The target is an acyl carrier protein from Gammaproteobacteria, a member of the family that carries growing acyl chains between biosynthetic enzymes.

Target sequence: MSTDTAMSASTSTGTSTDTPVSREAIFAQVRKILVELFEIDAGDIHPEARLYEDLDIDSIDAVDLVVELKQFTGRRVNPEDFKSVRSINDVVTAVERLMQR

The binder is a 91-residue minibinder with this starting sequence: SLFDKYLDYYVGEPLDLLKEFQKQSPNPKSNLTPEELRELAERLEKFLEKKIREEAGGELTEEELKELMAKIVDENAKEIIAIMREFRERR

Here is the predicted structure of the unmutated complex.
Amino acid sequence: MSTDTAMSASTSTGTSTDTPVSREAIFAQVRKILVELFEIDAGDIHPEARLYEDLDIDSIDAVDLVVELKQFTGRRVNPEDFKSVRSINDVVTAVERLMQR
Amino acid sequence: SLFDKYLDYYVGEPLDLLKEFQKQSPNPKSNLTPEELRELAERLEKFLEKKIREEAGGELTEEELKELMAKIVDENAKEIIAIMREFRERR
Repeated sequence: MSTDTAMSASTSTGTSTDTPVSREAIFAQVRKILVELFEIDAGDIHPEARLYEDLDIDSIDAVDLVVELKQFTGRRVNPEDFKSVRSINDVVTAVERLMQR
Repeated sequence: SLFDKYLDYYVGEPLDLLKEFQKQSPNPKSNLTPEELRELAERLEKFLEKKIREEAGGELTEEELKELMAKIVDENAKEIIAIMREFRERR
């Protein structure tokens, strides 16, 4: 009699679901926008940097950033999606959530 | 009317983002006042209405109108930002 017991554990190792865009790619895009559009020093752009306090972005600049990220994601954006956004990491998380919808 | 309803909705999208970021900003000197926001809304509404009517050649279904308005806002996003900056620079 053949036995399959030892081999059944590997039958589902073929593929796994992936997100379409990584957090690293999102961060790279955010950094690119900040450098190119707002002329912010790349050395000041790190996950913990605060948009207003550390990077001196104003409210209109923040809207401009969201417009650029909307075009990057191709997704509709609501004001609630950015309600608690303070740092670069918060921006990346908000974009990541938009892309998973 | 449906046109006015959706015009208000799509003009409101960038304005509501601006208002949300103003609430979060520690720099109130860069904030538009409620009166300035009202005037900005009127300016954006006129700008976007003109663009939408130029592209709406005939009667559109509700879905076609919504798609056109979303498209126009997206295509003119940089001009919308420029208008916002004009209001701040007036100060």

The site is largely helical. Target residues I60, V63, V66, V67, P79 and F82 form a nonpolar surface, bordered by Y52, the acidic D58, D61, D64 and E68, and the basic K70, R76, K83 and R86. The binder meets it with helix 1, the following loop and helix 3. All structures and outcomes here are computed predictions, untested by experiment.

Each variant is compared with its parent sequence, the best design up to that point. Substitutions always refer to the binder.

The first variant is E20V+S25G. In helix 1, E20 lies against target K83, and in the loop, S25 rests on target Y52. The predicted consequence for complex formation is negligible, and the starting sequence remains the parent. V20 adds contact with target P79 and F82, while G25 nearly loses Y52, so the two effects may cancel.

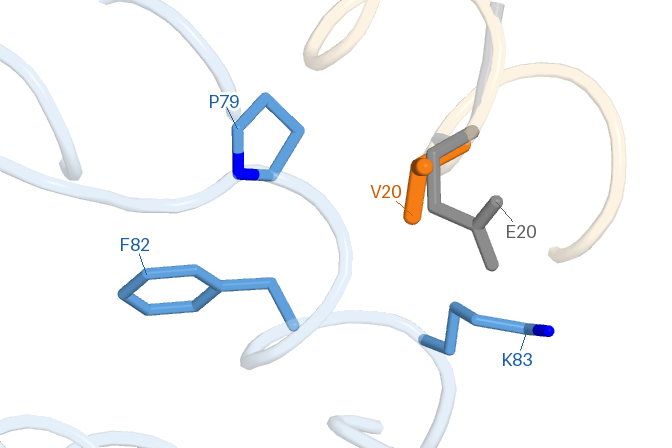
E20V beside target P79, F82 and K83, with the old side chain in gray, the new one in orange and target residues in blue. Each close-up shows one of several predicted models, with close polar atoms joined by dashes; a bond that most other predictions lack is treated as absent in the text.

Y10N+A77V alters Y10 in helix 1, which grazes target R76, and A77 in helix 3, which sits against target V67. In predicted binding, the parent has a large advantage. The binder adopts a different pose, in which N10 hydrogen-bonds to target K70 and V77 has no stable partner. Valine may be too bulky for the alanine's place, but either substitution could cause the shift.

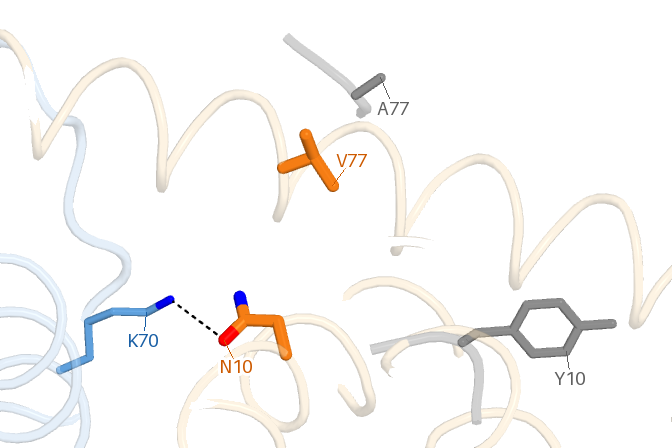
Y10N+A77V near target K70, with the old binder superimposed on the new pose.

P14V+M84I replaces a helix 1 proline at the fringe of target V63 and a helix 3 methionine lying across target I60 and V63. Modelled binding deteriorates sharply. The variant cannot be placed on the target with confidence, so no contacts are available to explain the loss or assign it to either substitution.

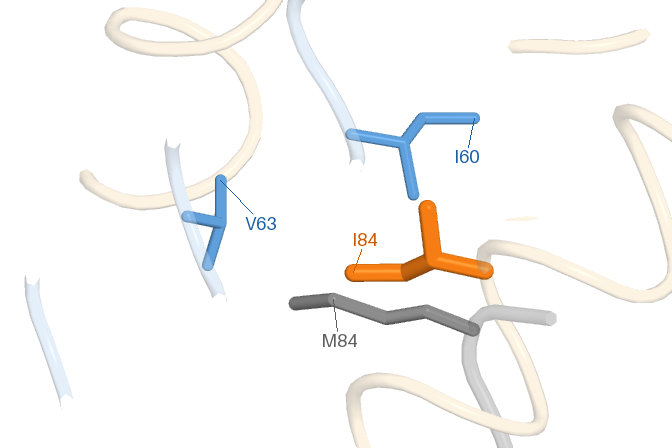
M84I with target I60 and V63.

E20I+S25D returns to the binder positions that meet target K83 and Y52. The pair appears to raise predicted affinity and becomes the parent sequence. I20 contacts target P79 as well as K83, D25 stays against Y52, and binder E13, L17 and F21 gain contacts nearby. Unlike E20V+S25G, this pair adds nonpolar surface without giving up the loop contact, which may explain the difference.

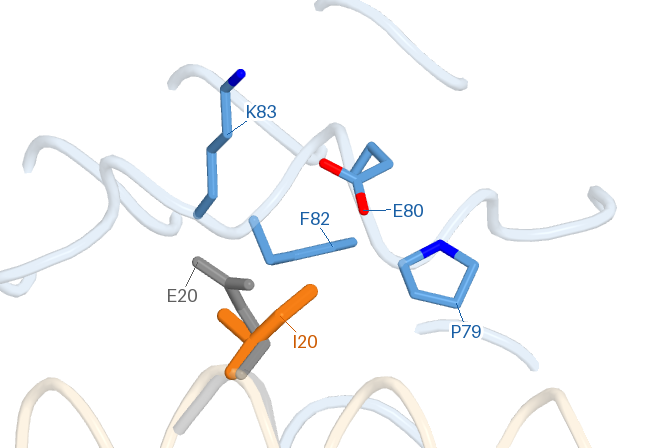
E20I among target P79, E80, F82 and K83.

I20V+I81A shortens both I20, next to target P79 and K83, and I81 in helix 3, next to target V63 and D64. This variant is predicted to bind far more loosely than the parent. V20 retains only K83, A81 hardly reaches D64, and the salt bridge from binder D74 to target K70 disappears. Valine at 20 was tolerated earlier, so a gap left at 81 is the likelier cause, though it is not isolated.

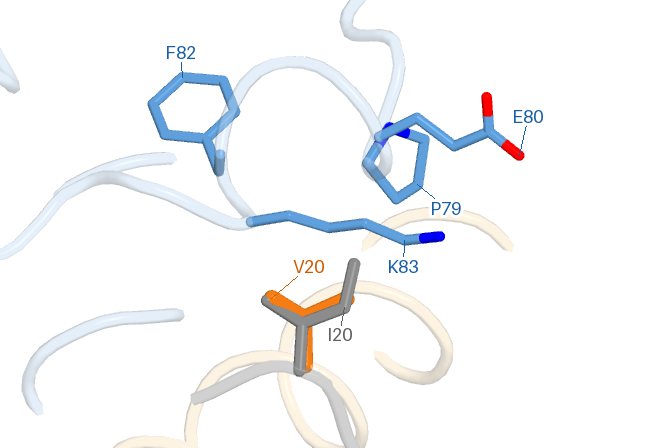
I20V with target P79, E80, F82 and K83.

Y10W+P26V changes Y10, at the edge of target R76, and the loop residue P26, which leans on target Y52 and E53. It makes computed binding weaker. W10 now lies against R76 and V26 keeps the proline's partners, but binder Q24 loses its hydrogen bond to Y52 and its contact with target R86. The proline may help hold this part of the binder in shape.

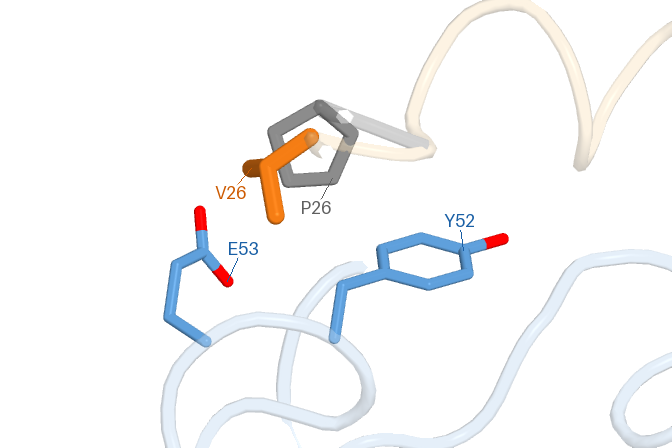
P26V beside target Y52 and E53.

D25N+I81V removes the charge beside target Y52 and trims the side chain facing target V63 and D64. The modelled complex is about as favorable as before, and the parent is retained. N25 adds a hydrogen bond to target S59, while V81 keeps D64 but leaves V63. Binder K78 gains contact with target V67 and E13 loses its salt bridge to target K70, so gains and losses plausibly balance.

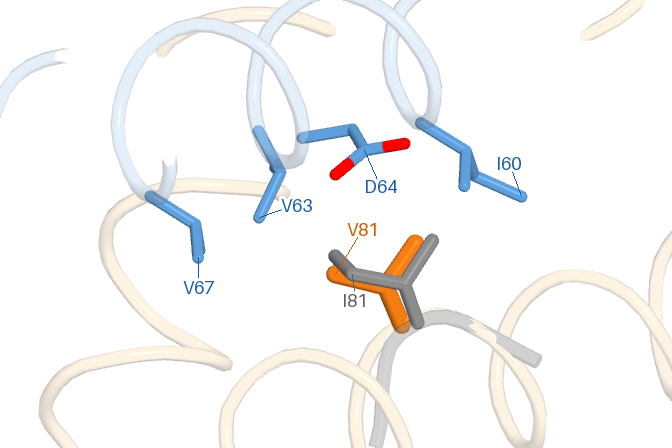
I81V with target I60, V63, D64 and V67.

Q22V changes a helix 1 residue that touches target S59. The predicted advantage goes to the parent. V22 still touches S59, so the contacts do not account for the result. Valine's poor fit to helices is one possibility.

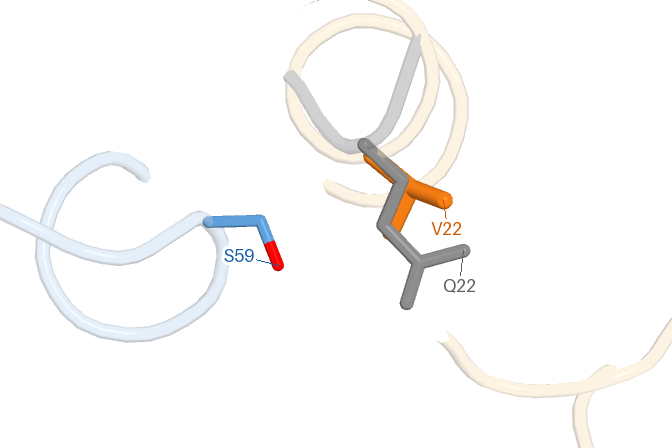
Q22V next to target S59.

M84N puts a short amide in place of the methionine covering target I60 and V63. Binding probably deteriorates by a wide margin, according to the prediction. N84 keeps I60 and hydrogen-bonds to target D64 but gives up V63, and helix 1 loses contacts with target P79 and V63 while gaining others. A new hydrogen bond apparently cannot replace the reach of a long nonpolar side chain here.

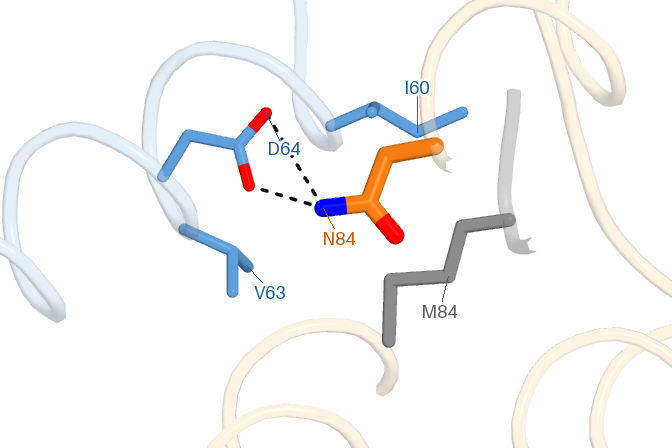
M84N with target I60, V63 and D64.

S30K alters a loop serine that only brushes target D58. It appears to leave predicted affinity higher and is carried forward. K30 forms a salt bridge with D58, although binder Q22 slips away from target S59. The likely benefit is a long, positively charged side chain reaching the acidic rim of the site.

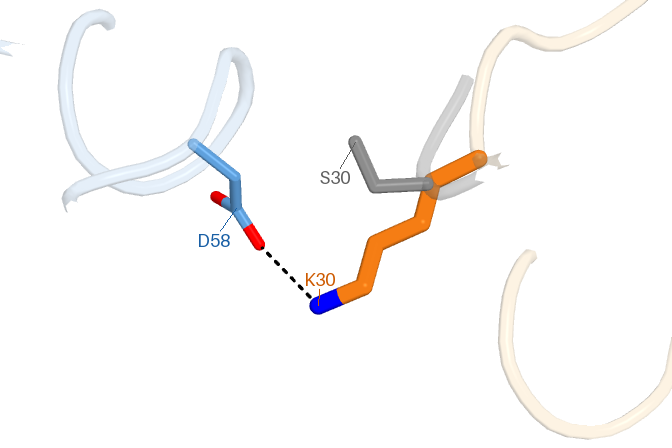
S30K beside target D58.

Q24H replaces a helix 1 glutamine that contacts target R86 and hydrogen-bonds to target Y52 and the backbone of F82 and K83. Computed binding is on par with the parent, which stays in place. H24 keeps the K83 backbone bond and the Y52 contact and adds a hydrogen bond to R86, while the salt bridges of binder K30 and D74 are lost. Histidine seems able to perform part of glutamine's polar role.

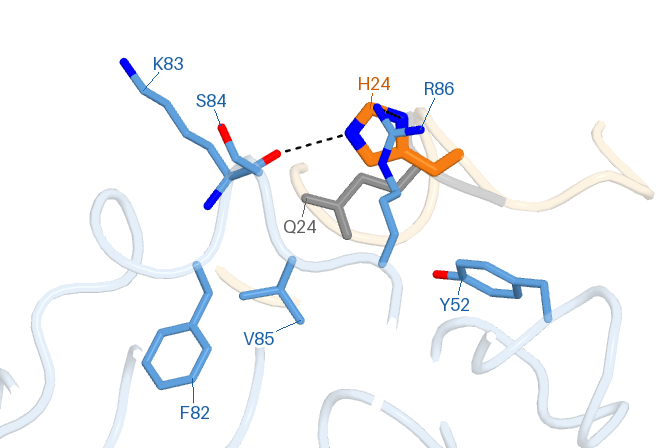
Q24H with target Y52 and the stretch from F82 to R86.

Q22H+Q24I changes the same hydrogen-bonding Q24 together with Q22, now only marginally in touch with target S59. The pair weakens predicted binding. H22 hydrogen-bonds to S59, but I24 merely rests against target Y52 and K83, and binder K30 loses its salt bridge. Given the tolerance for histidine at 24, the loss of hydrogen bonding there is a plausible cause, although H22 may contribute.

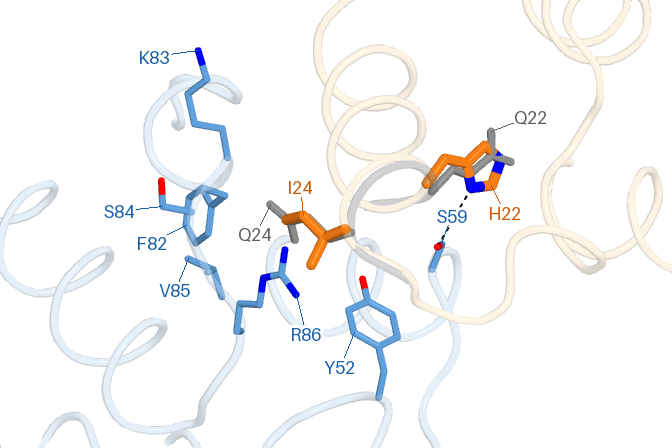
Q22H+Q24I with target Y52, S59 and F82 through R86.

F21H+A70V alters F21, a helix 1 residue nestled among target Y52, S59, A62, V63, V66 and F82, and A70 in helix 3, which has no regular target partner. The predicted result is a loss in binding. H21 adds a hydrogen bond to Y52 but no longer reaches V63, V66 or F82, and V70 remains out of contact. A smaller, polar ring probably suits this nonpolar pocket poorly.

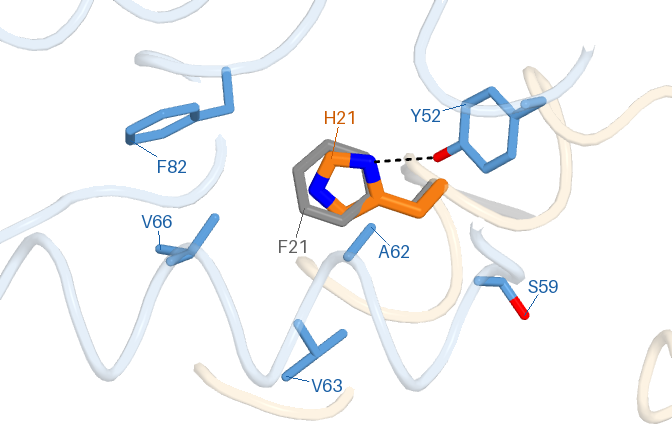
F21H among target Y52, S59, A62, V63, V66 and F82.

E13Q+A70E neutralizes E13 in helix 1, which forms salt bridges with target K70 and R76 and touches P79, and puts a charge on the unengaged binder position 70. The modelled advantage goes to the variant, which becomes the parent sequence. Q13 keeps P79, E70 takes over the salt bridge to R76, and binder A77 gains contact with target V67. Helix 3 may present the acid to R76 more favorably, though the substitutions are not tested separately.

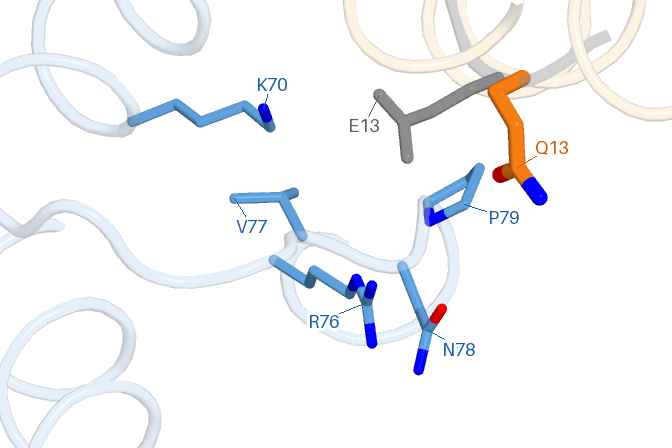
E13Q near target K70, R76, V77, N78 and P79.

Q13D+F21L changes Q13, against target P79, and F21, in the pocket lined by target A62, V63, V66 and F82. Predicted binding deteriorates greatly. D13 almost loses P79, and the L21 side chain contacts only A62 and V63. Together with the histidine variant, this suggests that the pocket needs a large ring as well as nonpolar character, although both variants carry a second substitution.

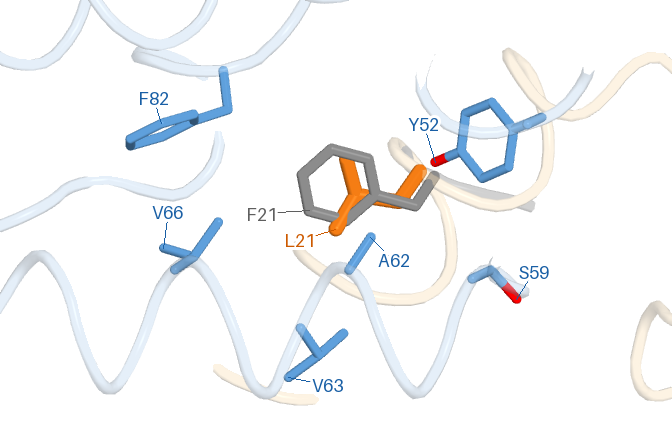
F21L among target Y52, S59, A62, V63, V66 and F82.

L18A shortens a helix 1 leucine that spans target S59, I60 and V63. It leaves expected affinity lower. A18 loses I60 and scarcely reaches S59 and V63, and renewed contact between binder Q22 and S59 does not compensate. This single substitution suggests that the leucine's coverage of the nonpolar surface matters.

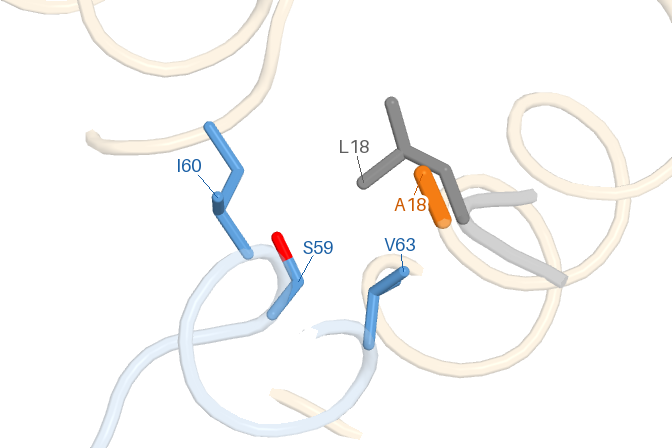
L18A with target S59, I60 and V63.

E39L+I81V combines a change in helix 2, where E39 has no lasting target contact, with a shorter side chain opposite target V63 and D64. The variant is predicted to bind more tightly and replaces the parent. L39 stays off the interface, V81 retains only D64, and binder K78 gains target V67. Those changes around 81 also appeared in the neutral D25N+I81V, so the contacts do not explain the gain. An effect of L39 on the binder's own fold is possible but unproven.

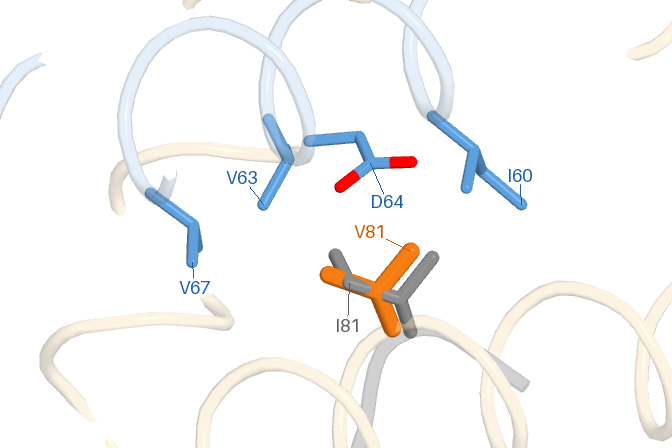
I81V alongside target I60, V63, D64 and V67.

M84Q+R85E changes neighbors in helix 3 that both touch target I60, with R85 also forming salt bridges to target D61 and D64. The pair makes predicted binding much weaker. Q84 keeps I60 and hydrogen-bonds to D64, while E85 loses the salt bridges and brings a negative charge close to D61. Repulsion is a likely factor, but an amide at 84 was damaging by itself in M84N, so both substitutions may contribute.

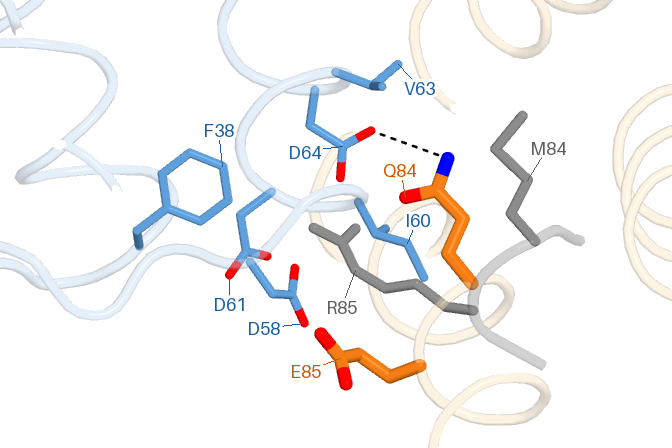
M84Q+R85E with target D58, I60, D61, V63 and D64.

The best design overall is the E39L+I81V variant, which carries E13Q+E20I+S25D+S30K+E39L+A70E+I81V relative to the start. It is predicted to bind far better than the starting design, and its interface is modelled with confidence.

Final sequence: SLFDKYLDYYVGQPLDLLKIFQKQDPNPKKNLTPEELRLLAERLEKFLEKKIREEAGGELTEEELKELMEKIVDENAKEIVAIMREFRERR

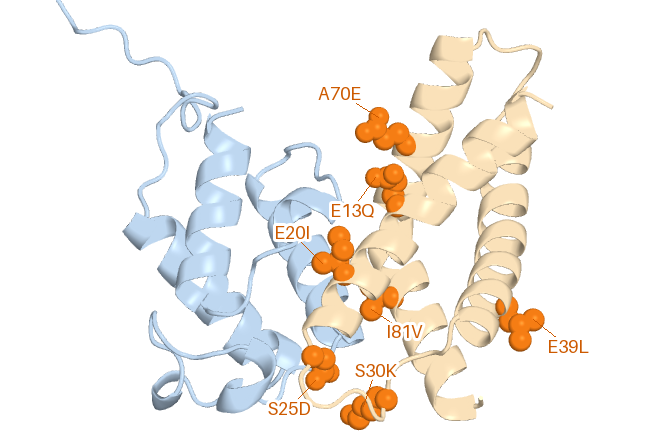
The whole final complex, with the target in pale blue, the binder in pale orange and side chains that differ from the start as orange spheres.

The predictions favor a binder that covers the target's nonpolar center with substantial side chains. On helix 1, phenylalanine at 21 fills the pocket formed by target A62, V63, V66 and F82, flanked by L17 and L18, with I20 against target P79 and K83. On helix 3, methionine at 84 covers target I60, position 81 accepts isoleucine or valine, and alanine at 77 fits against target V67. Near target Y52, the favored arrangement is a hydrogen-bonding glutamine or histidine at binder position 24, followed by D25 and P26.

Around this center, the predictions favor complementary charges: binder K30, K78, R85 and R88 toward target D58, D61, D64 and E68, and binder E70 and D74 toward target R76 and K70. Single substitutions argue against alanine at 18, valine at 22 and asparagine at 84. Paired substitutions argue, less conclusively, against a smaller or polar residue at 21, a nonpolar one at 24, valine at 26 or 77, alanine at 81 and an acid at 85.